Reading a mixed surface: nanobody edits against an Hpt domain

A binder for this site has to solve two chemical problems at once. The surface is built mostly from helices, where small greasy patches sit among charged and polar side chains, and a polar loop lies along one edge. Greasy contacts need close fit, while buried charges and polar groups need partners.

The target is an Hpt domain-containing protein from Emcibacter, and the binder is a nanobody. Structures and outcomes alike are computed: whether an edit strengthens, weakens or preserves binding is a computational judgment, not a measurement. Whether any of these designs really binds is unknown.

Target sequence: MHHNSKKLDTDQLEQMLGGVNKTQVAPIVEELFRDFSERRAILAAAIQDRDYKSCRIQAHSLKSLSQTFGFEALNQLARKLEEACRNNDDRDIEQIAQGVFDLMGASKEALTLYLAEKGR
Starting nanobody: QVQLAETGGGLVQPGGARTLSCAASESIRRFSSMGWYRQAPGKPRELVAEIFPMDVTIYGDSLKGRFTISRDNAANTVNLQMNNLAPEDTALYYCNARLSTLVGSRDYWGQGTQVTVSS

Co-folded model of the target and the binder:
């Protein structure tokens, strides 16, 4: 079944931010972007080294973060990466990871644009 | 050098349908994503649809569920089914394919195919 996914589910994002003090939004986003950079580097090394246990761990974390921030498309692809790593599906893992890297970038951009539009 | 060729454009009546097809010179399974973008005269280029591995798809906000992107591995094409077309859908439609590696990414673009919806 093919799902229409969003780069950013703004209803989920606003639900997550609804209890957050206005002055804490920027620090939360900065921490997220730092975490994304660190996880991207770890994931890239894991793929290069064929360390699929590490790859699975990173995919699992991205799945959780994506759900929290409303990155629906990234969440769906991270789930697929986690599954591929569990099954040691070498031929699929690199392609899925490349898509994950692309969606990490696109999700950051979508978040940045949304917050700028809302004055946050 | 990857080459992308769009087909399926042309003149269509309001309410009509059309399928655009993008053929690639290399296997479409090699790309981290493929997609369709459009640009109307005097407007910025905008996302229409993207398709990622395992058929995760994203659509631009203005399409109101009227468009569907799909991958045909046997034909080595990515297709855009457009339904209930309106004059605001008039644009040059471009196929895009992205090849990402661990160190960077590269985009390939087709020449575009014109879709014109009569007013």
């Amino acid at each position: 079944m093919h799902h229409n996914s969003k780069k950013l589910d703004t209803d989920q994002l606003e639900q997550m931010l609804g209890g957050v003090n206005k002055t804490q939004v920027a620090p939360i986003v900065e921490e997220l972007f730092r975490d994304f950079s660190e996880r991207r580097a770890i994931l890239a090394a894991a793929i290069q080294d064929r360390d699929y246990k590490s790859c699975r761990i990173q995919a699992h974390s991205l799945k959780s973060l994506s759900q929290t921030f409303g990155f629906e498309a990234l969440n769906q692809l991270a789930r697929k990466l986690e599954e591929a790593c569990r099954n040691n599906d070498d031929r699929d893992i690199e392609q899925i990871a490349q898509g994950v890297f692309d969606l990490m970038g696109a999700s950051k951009e979508a978040l940045t644009l949304y917050l700028a539009e809302k004055g946050r | 050098q990857v080459q992308l060729a769009e087909t399926g454009g042309g003149l269509v009546q309001p309410g009509g349908a059309r399928t655009l097809s993008c053929a690639a010179s290399e296997s479409i399974r090699r790309f981290s994503s493929m997609g369709w973008y459009r640009q109307a005269p005097g407007k910025p280029r905008e996302l229409v649809a993207e398709i990622f591995p395992m058929d995760v798809t994203i659509y631009g906000d203005s399409l109101k569920g009227r468009f569907t992107i799909s991958r045909d591995n046997a034909a080595n094409t990515v297709n855009l089914q457009m339904n209930n077309l309106a004059p605001e859908d008039t644009a040059l439609y471009y196929c895009n394919a992205r090849l990402s590696t661990l160190v960077g990414s590269r985009d390939y673009w087709g020449q575009g195919t014109q879709v014109t919806v009569s007013s």

Numbering simply counts along each chain, rather than following an antibody scheme. In the starting model, CDR2 does much of the greasy work: the binder's Phe52 rests on the target's Leu77 and Leu103, Met54 on Lys80 and Ile96, and Val56 on Ala73, Gln76 and Leu77. Binder Thr57 and Tyr59 meet the target's N-terminal loop. CDR1 and CDR3 cover Gln95, Gln98 and Asp102, and Leu102 of CDR3 reaches Ala44 and Phe101.

Each variant below is compared with the parent, meaning the best design so far.

1. Can one extra methyl group help in CDR1? The edit is S32T, facing the target's Gln98 and Asp102.
Result: S32T outperforms the parent in silico and becomes the new parent. Ser32 packs against Gln98 and hydrogen-bonds to Asp102; Thr32 keeps the packing but loses that hydrogen bond. The contact list alone does not explain the gain. Threonine's added methyl may simply fill space better beside Gln98.

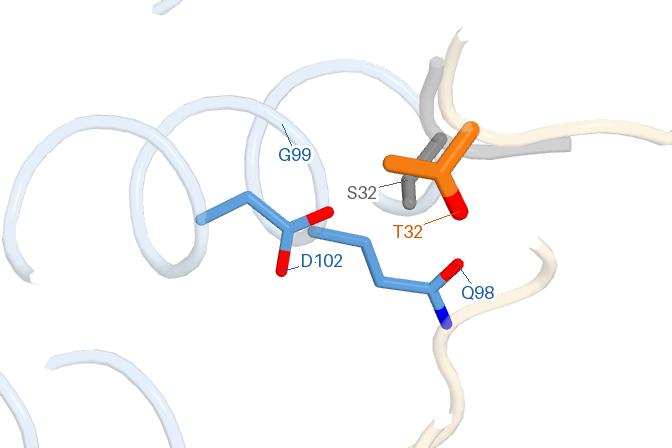
Close-up of S32T, with the old side chain in gray, the new one in orange and the target's Gln98, Gly99 and Asp102 in blue. Dashes in these pictures mark polar contacts in a single prediction; a bond that most other predictions lack is treated as absent in the text.

2. What happens when three contact positions change together? This variant combines F31L in CDR1, Y59G in CDR2 and R98Y in CDR3.
Result: it ranks far worse, and the parent stays. In the parent, the backbone of Phe31 hydrogen-bonds to the target's Gln95, Tyr59 sits against Asn4, and Arg98 lies near Asp102. The variant has no reliably predicted placement, so its new contacts cannot be read. Glycine removes a side chain and tyrosine removes a positive charge near an aspartate, but the blame cannot be divided among the three.

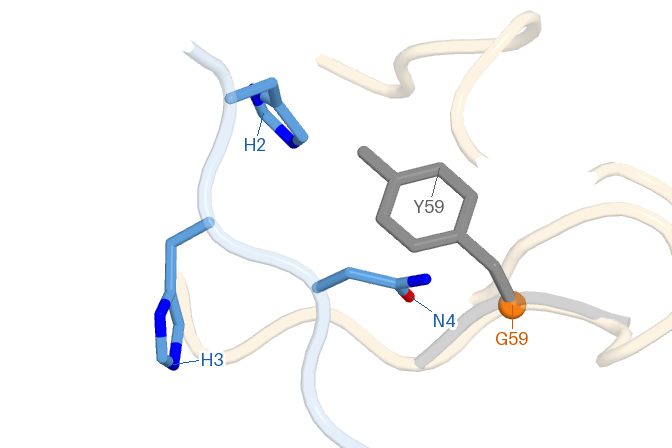
Close-up of Y59G, laid onto the earlier design's pose, with the target's His2, His3 and Asn4.

3. Does a longer polar side chain at the edge of CDR3 reach more of the target? The edit is T101Q, near Gln98.
Result: T101Q performs on a par with the parent, which is retained. Thr101 makes only marginal contact with Gln98, and so does Gln101. The extra length finds no new partner in the model, which fits the flat outcome.

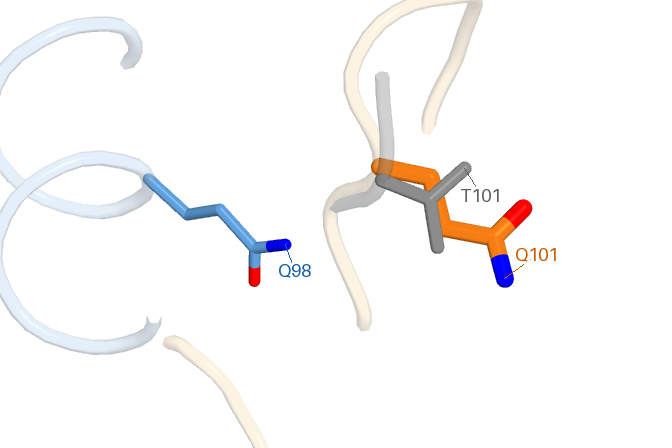
Close-up of T101Q beside the target's Gln98.

4. Can the binder trade two arginines for tyrosines? The edits are R29Y in CDR1, with R98Y and T101A in CDR3.
Result: the variant underperforms badly in silico, and the parent is kept. Before the change, the backbone of Arg29 hydrogen-bonds to Gln95, while Arg98 sits close to Asp102. Afterward the model offers no dependable pose. Losing two positive charges near an acidic stretch of the target is a plausible cost, though the edits are not separated here.

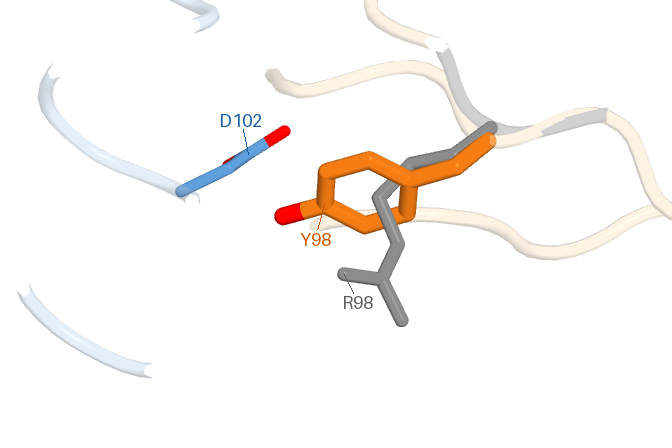
Close-up of R98Y, laid onto the earlier design's pose, with the target's Asp102.

5. Does the polar N-terminal loop prefer an aromatic ring or an amide? The edit is Y59Q in CDR2.
Result: Y59Q ranks better than the parent and is carried forward. Tyr59 packs against the target's Asn4, whereas Gln59 only grazes Asn4 and Ser5. Nearby, however, binder Thr57 now hydrogen-bonds to Asn4, and Leu102 packs against Ala44. A polar, uncharged side chain probably suits this polar neighborhood, even with little direct contact of its own.

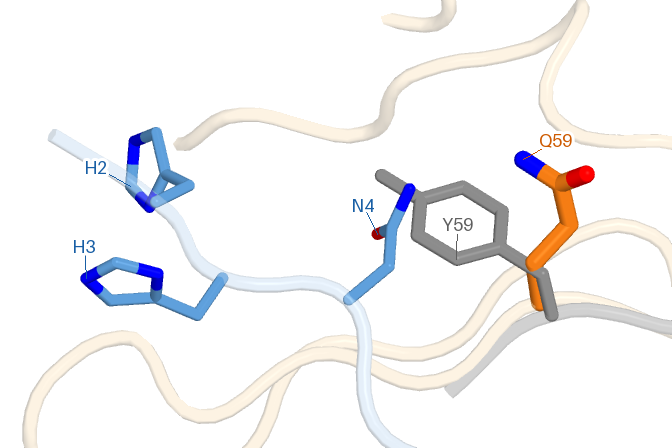
Close-up of Y59Q facing the target's His2, His3 and Asn4.

6. Is the proline in CDR2 worth keeping? The edit is P53T, over the target's Gln95 and Ile96.
Result: P53T underperforms the parent in silico, so the proline stays. Pro53 touches both Gln95 and Ile96, while Thr53 keeps only Gln95. Binder Ile58 gains packing on Ala73, but this does not rescue the ranking. The lost contact with greasy Ile96 is a reasonable suspect while the rest of the loop is unchanged.

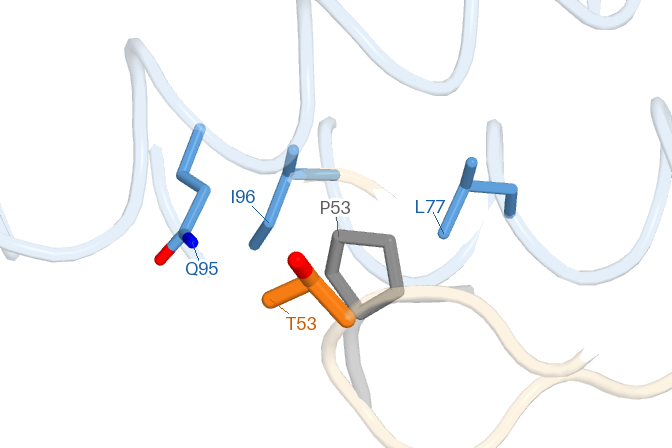
Close-up of P53T with the target's Leu77, Gln95 and Ile96.

7. Would a large aromatic ring cover more of the helix surface? The edit is M54W in CDR2.
Result: M54W ranks far worse, and the parent remains. Met54 lies against the target's Lys80 and Ile96. With Trp54, the model no longer settles on a trustworthy arrangement. Tryptophan is bulkier and more rigid than methionine, so it may not fit the space available.

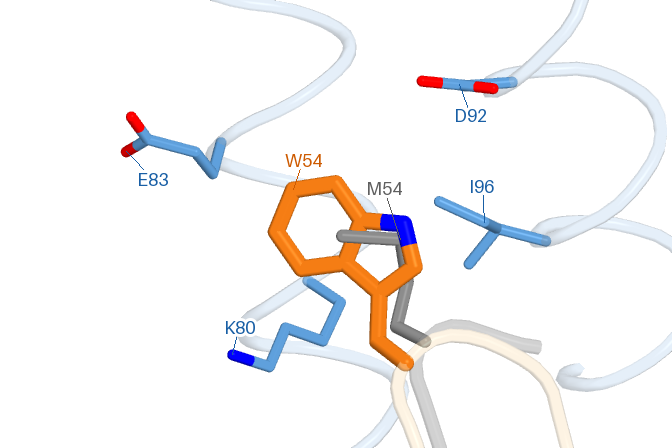
Close-up of M54W with the target's Lys80, Glu83, Asp92 and Ile96.

8. What if the loop tip is trimmed as the proline is replaced? The edits are R30S in CDR1, with P53T and M54G in CDR2.
Result: the combination outperforms the parent and replaces it. Thr53 now packs against Asp92 and Gln95, and Gly54 only skims Leu77, Lys80 and Ile96. Binder Arg29 gives up its backbone hydrogen bond to Gln95 but forms a salt bridge with Asp92, despite lying close to the like-charged Arg91. The new charge pairing may help. P53T alone ranks worse in the earlier background, so its value seems to depend on its companions; R30S and M54G are not tested separately.

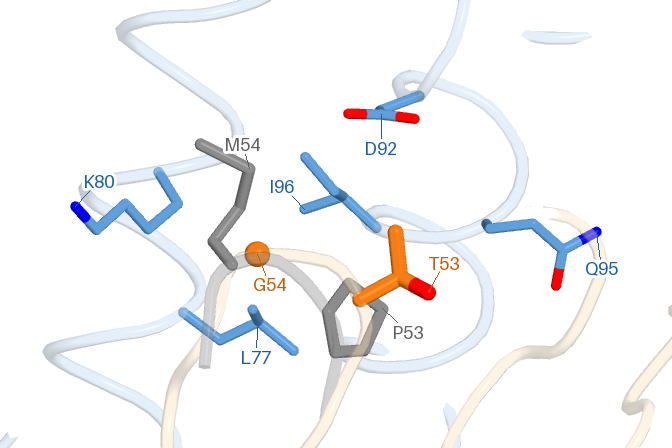
Close-up of P53T and M54G with the target's Leu77, Lys80, Asp92, Gln95 and Ile96.

9. Can a negative charge improve the grip on the N-terminal loop? The edit is T57E in CDR2.
Result: T57E ranks worse, leaving the parent in place. Thr57 hydrogen-bonds to Asn4, and its backbone pairs with that of Ser5. Glu57 keeps the backbone pairing and packs against His3 and Asn4, but the hydrogen bond to Asn4 is gone. Swapping a specific polar contact for looser packing by a charged side chain is a likely cost.

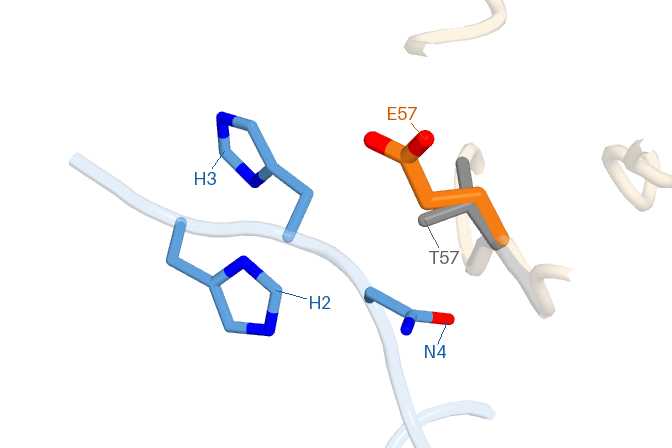
Close-up of T57E with the target's His2, His3 and Asn4.

10. How much does the greasy side chain in the middle of CDR2 matter? The edit is V56S.
Result: V56S falls far behind the parent in silico and is not carried forward. Val56 nestles against the target's Ala73, Gln76 and Leu77. The serine variant has no confidently predicted pose. Serine is smaller and more polar, so it probably fills this partly greasy pocket poorly.

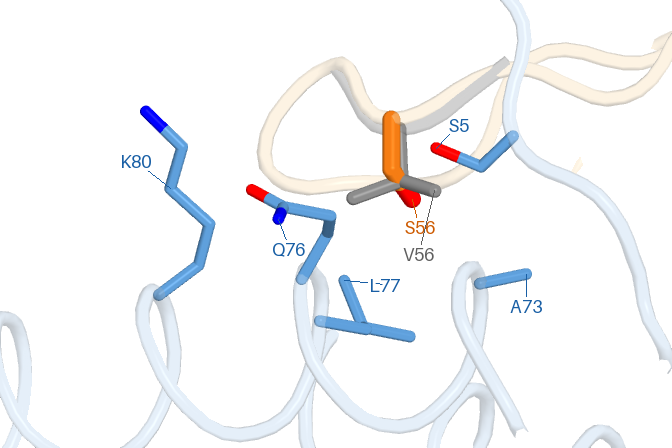
Close-up of V56S, laid onto the earlier design's pose, with the target's Ser5, Ala73, Gln76, Leu77 and Lys80.

11. Can threonine stand in for that valine while other loops gain aromatic rings? The edits are R29Y in CDR1, V56T in CDR2 and L99Y in CDR3.
Result: the variant ranks far worse, and the parent holds. Thr56 keeps all three of valine's packing partners and adds a hydrogen bond to the backbone of Leu77. Tyr29, by contrast, loses Arg29's salt bridge with Asp92, and Tyr99 makes only the slight contact with Gln95 that Leu99 made. The missing charge pair may contribute, but the edits are not isolated.

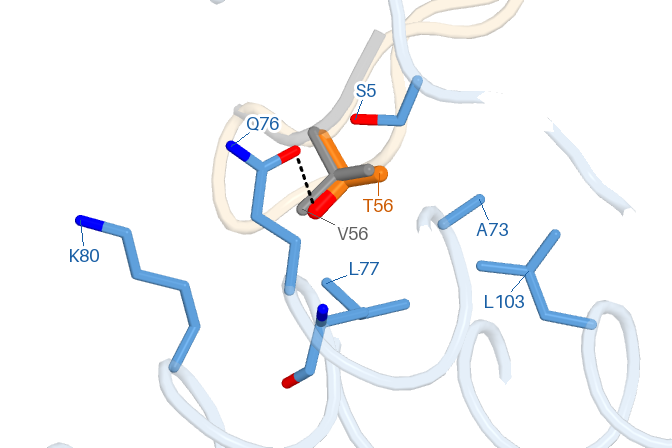
Close-up of V56T with the target's Ser5, Ala73, Gln76, Leu77, Lys80 and Leu103.

12. Is there room for a small side chain at the glycine? The edit is G54S in CDR2.
Result: G54S underperforms by a wide margin, and the glycine stays. Ser54 actually packs more firmly on Lys80 and Ile96 than Gly54 does. Elsewhere, Arg29 returns to a backbone hydrogen bond with Gln95 and loses its salt bridge with Asp92. That loss may outweigh the local gain.

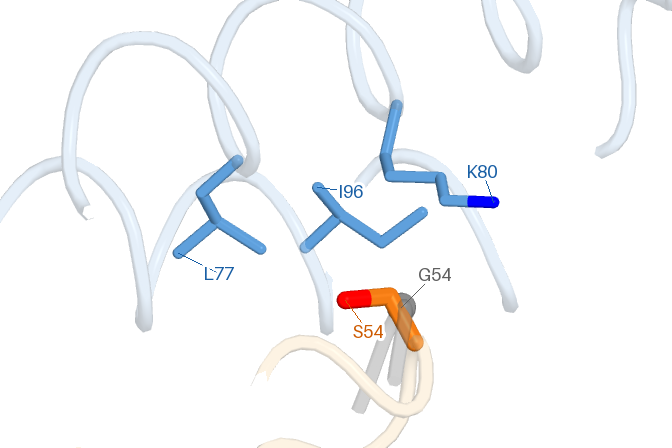
Close-up of G54S with the target's Leu77, Lys80 and Ile96.

13. Would a greasier residue at position 53 recover contact with Ile96? The edit is T53I in CDR2.
Result: T53I does recover it but ranks far worse, so the parent is unchanged. Thr53 touches Asp92 and Gln95; Ile53 touches Gln95 and Ile96. The backbone hydrogen bond from Thr32 to Gln95 also disappears. A purely greasy side chain is probably a poor match for the polar, charged side of this spot.

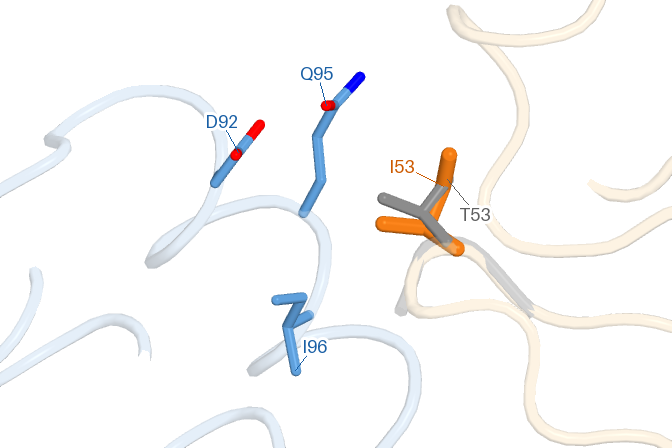
Close-up of T53I with the target's Asp92, Gln95 and Ile96.

14. Does removing an idle negative charge matter? The edit is D55G in CDR2.
Result: D55G ranks about level with the parent, which is kept. Asp55 has no steady contact with the target. In the variant, the backbone of Gly55 hydrogen-bonds to His2, and binder Ile51 and Thr57 also pack against His2. These additions bring no predicted advantage, and the contacts do not show why.

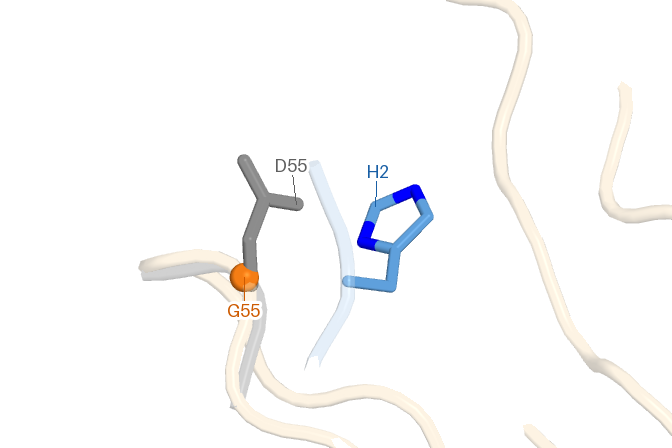
Close-up of D55G with the target's His2.

15. Can a larger ring take over from phenylalanine in CDR2? The edits are F52W, with L99M and S100A in CDR3.
Result: the variant ranks far worse than the parent, which carries on. Phe52 packs against Leu77, Gly99 and Leu103. Trp52 shifts to Asp102, Leu103 and Ala106, while Ala100 cannot keep Ser100's hydrogen bond to Asp102. Arg29 also loses its salt bridge with Asp92. Any of these changes could hurt, and the trial does not separate them.

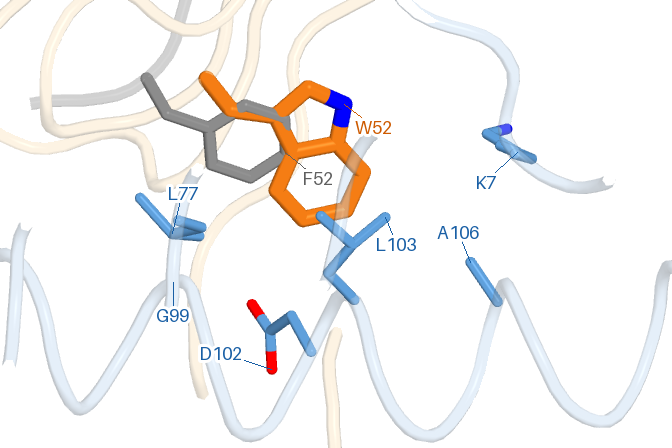
Close-up of F52W with the target's Lys7, Leu77, Gly99, Asp102, Leu103 and Ala106.

16. Does the CDR1 threonine still matter in the newer background? The edit is T32S.
Result: T32S ranks worse, so the threonine stays. Thr32 hydrogen-bonds to Gln95 through both backbone and side chain, and packs against Gln98. Ser32 keeps the Gln98 packing and hydrogen-bonds to Asp102 instead. Leu102 also loses its packing on Phe101. Losing the methyl and the Gln95 contacts together offers a reasonable explanation.

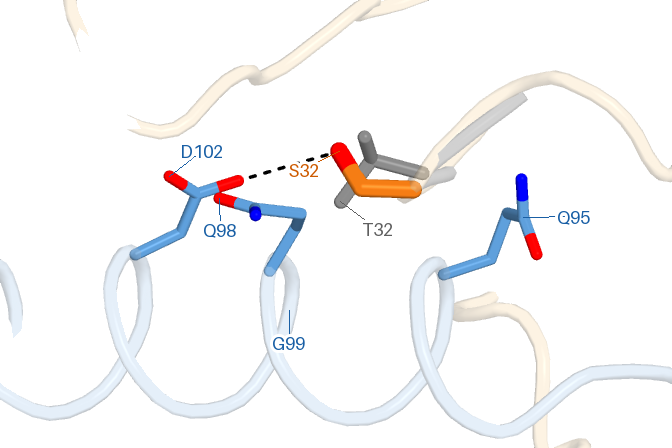
Close-up of T32S with the target's Gln95, Gln98, Gly99 and Asp102.

17. Is it threonine's shape or its polarity that counts at position 53? The edit is T53V, which keeps a similar size but removes the hydroxyl.
Result: T53V underperforms the parent in silico and is set aside. Val53 still packs against Gln95 but loses Asp92, and the salt bridge between Arg98 and Asp102 vanishes too. Since the shapes are so alike, the missing polarity is the likelier cause.

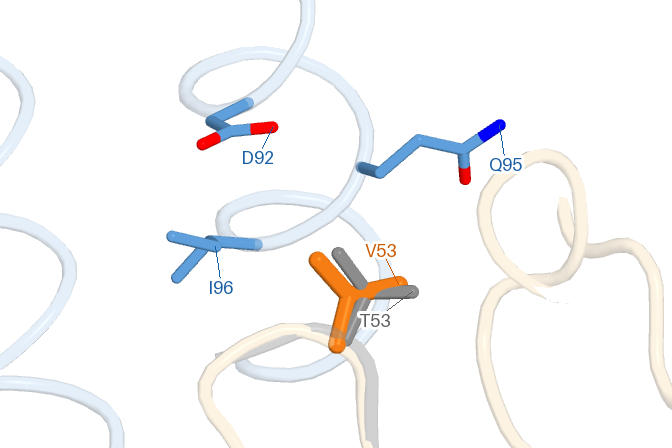
Close-up of T53V with the target's Asp92, Gln95 and Ile96.

The best design is therefore the parent established by the R30S, P53T and M54G combination, which also carries S32T and Y59Q. It ranks far better than the starting nanobody, and its interface is predicted with confidence.

Final nanobody: QVQLAETGGGLVQPGGARTLSCAASESIRSFTSMGWYRQAPGKPRELVAEIFTGDVTIQGDSLKGRFTISRDNAANTVNLQMNNLAPEDTALYYCNARLSTLVGSRDYWGQGTQVTVSS

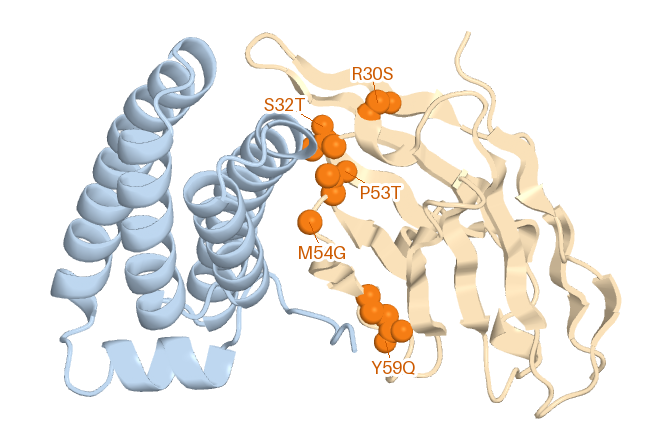
The whole final complex, with the target in pale blue, the binder in pale orange and the side chains that differ from the start as orange spheres.

What does this target want from a binder? In CDR2, the predictions favor a snug greasy residue at position 56, where valine meets Ala73, Gln76 and Leu77 and serine fares far worse. Phe52 covers Leu77, Gly99 and Leu103; its tryptophan replacement appears only in a losing combination, so the case for phenylalanine is suggestive.

At the loop tip, the favored pair is threonine at 53 and glycine at 54. Threonine beats valine and isoleucine beside Asp92 and Gln95, but it ranks worse than proline when Met54 is still present. These neighbors are best tested together. Tryptophan replacing Met54 and serine replacing Gly54 both look costly.

Near the N-terminal loop, the predictions favor polar, uncharged side chains: Thr57 for Asn4, and glutamine over tyrosine at 59. In CDR1, threonine at 32 ranks above serine in both backgrounds tested. Arginines at 29 and 98 can pair with Asp92 and Asp102, and variants replacing them with tyrosine rank far worse, though always alongside other edits. Positions 55 and 101 tolerate the single changes tried, so they offer freedom rather than an evident route to stronger predicted binding.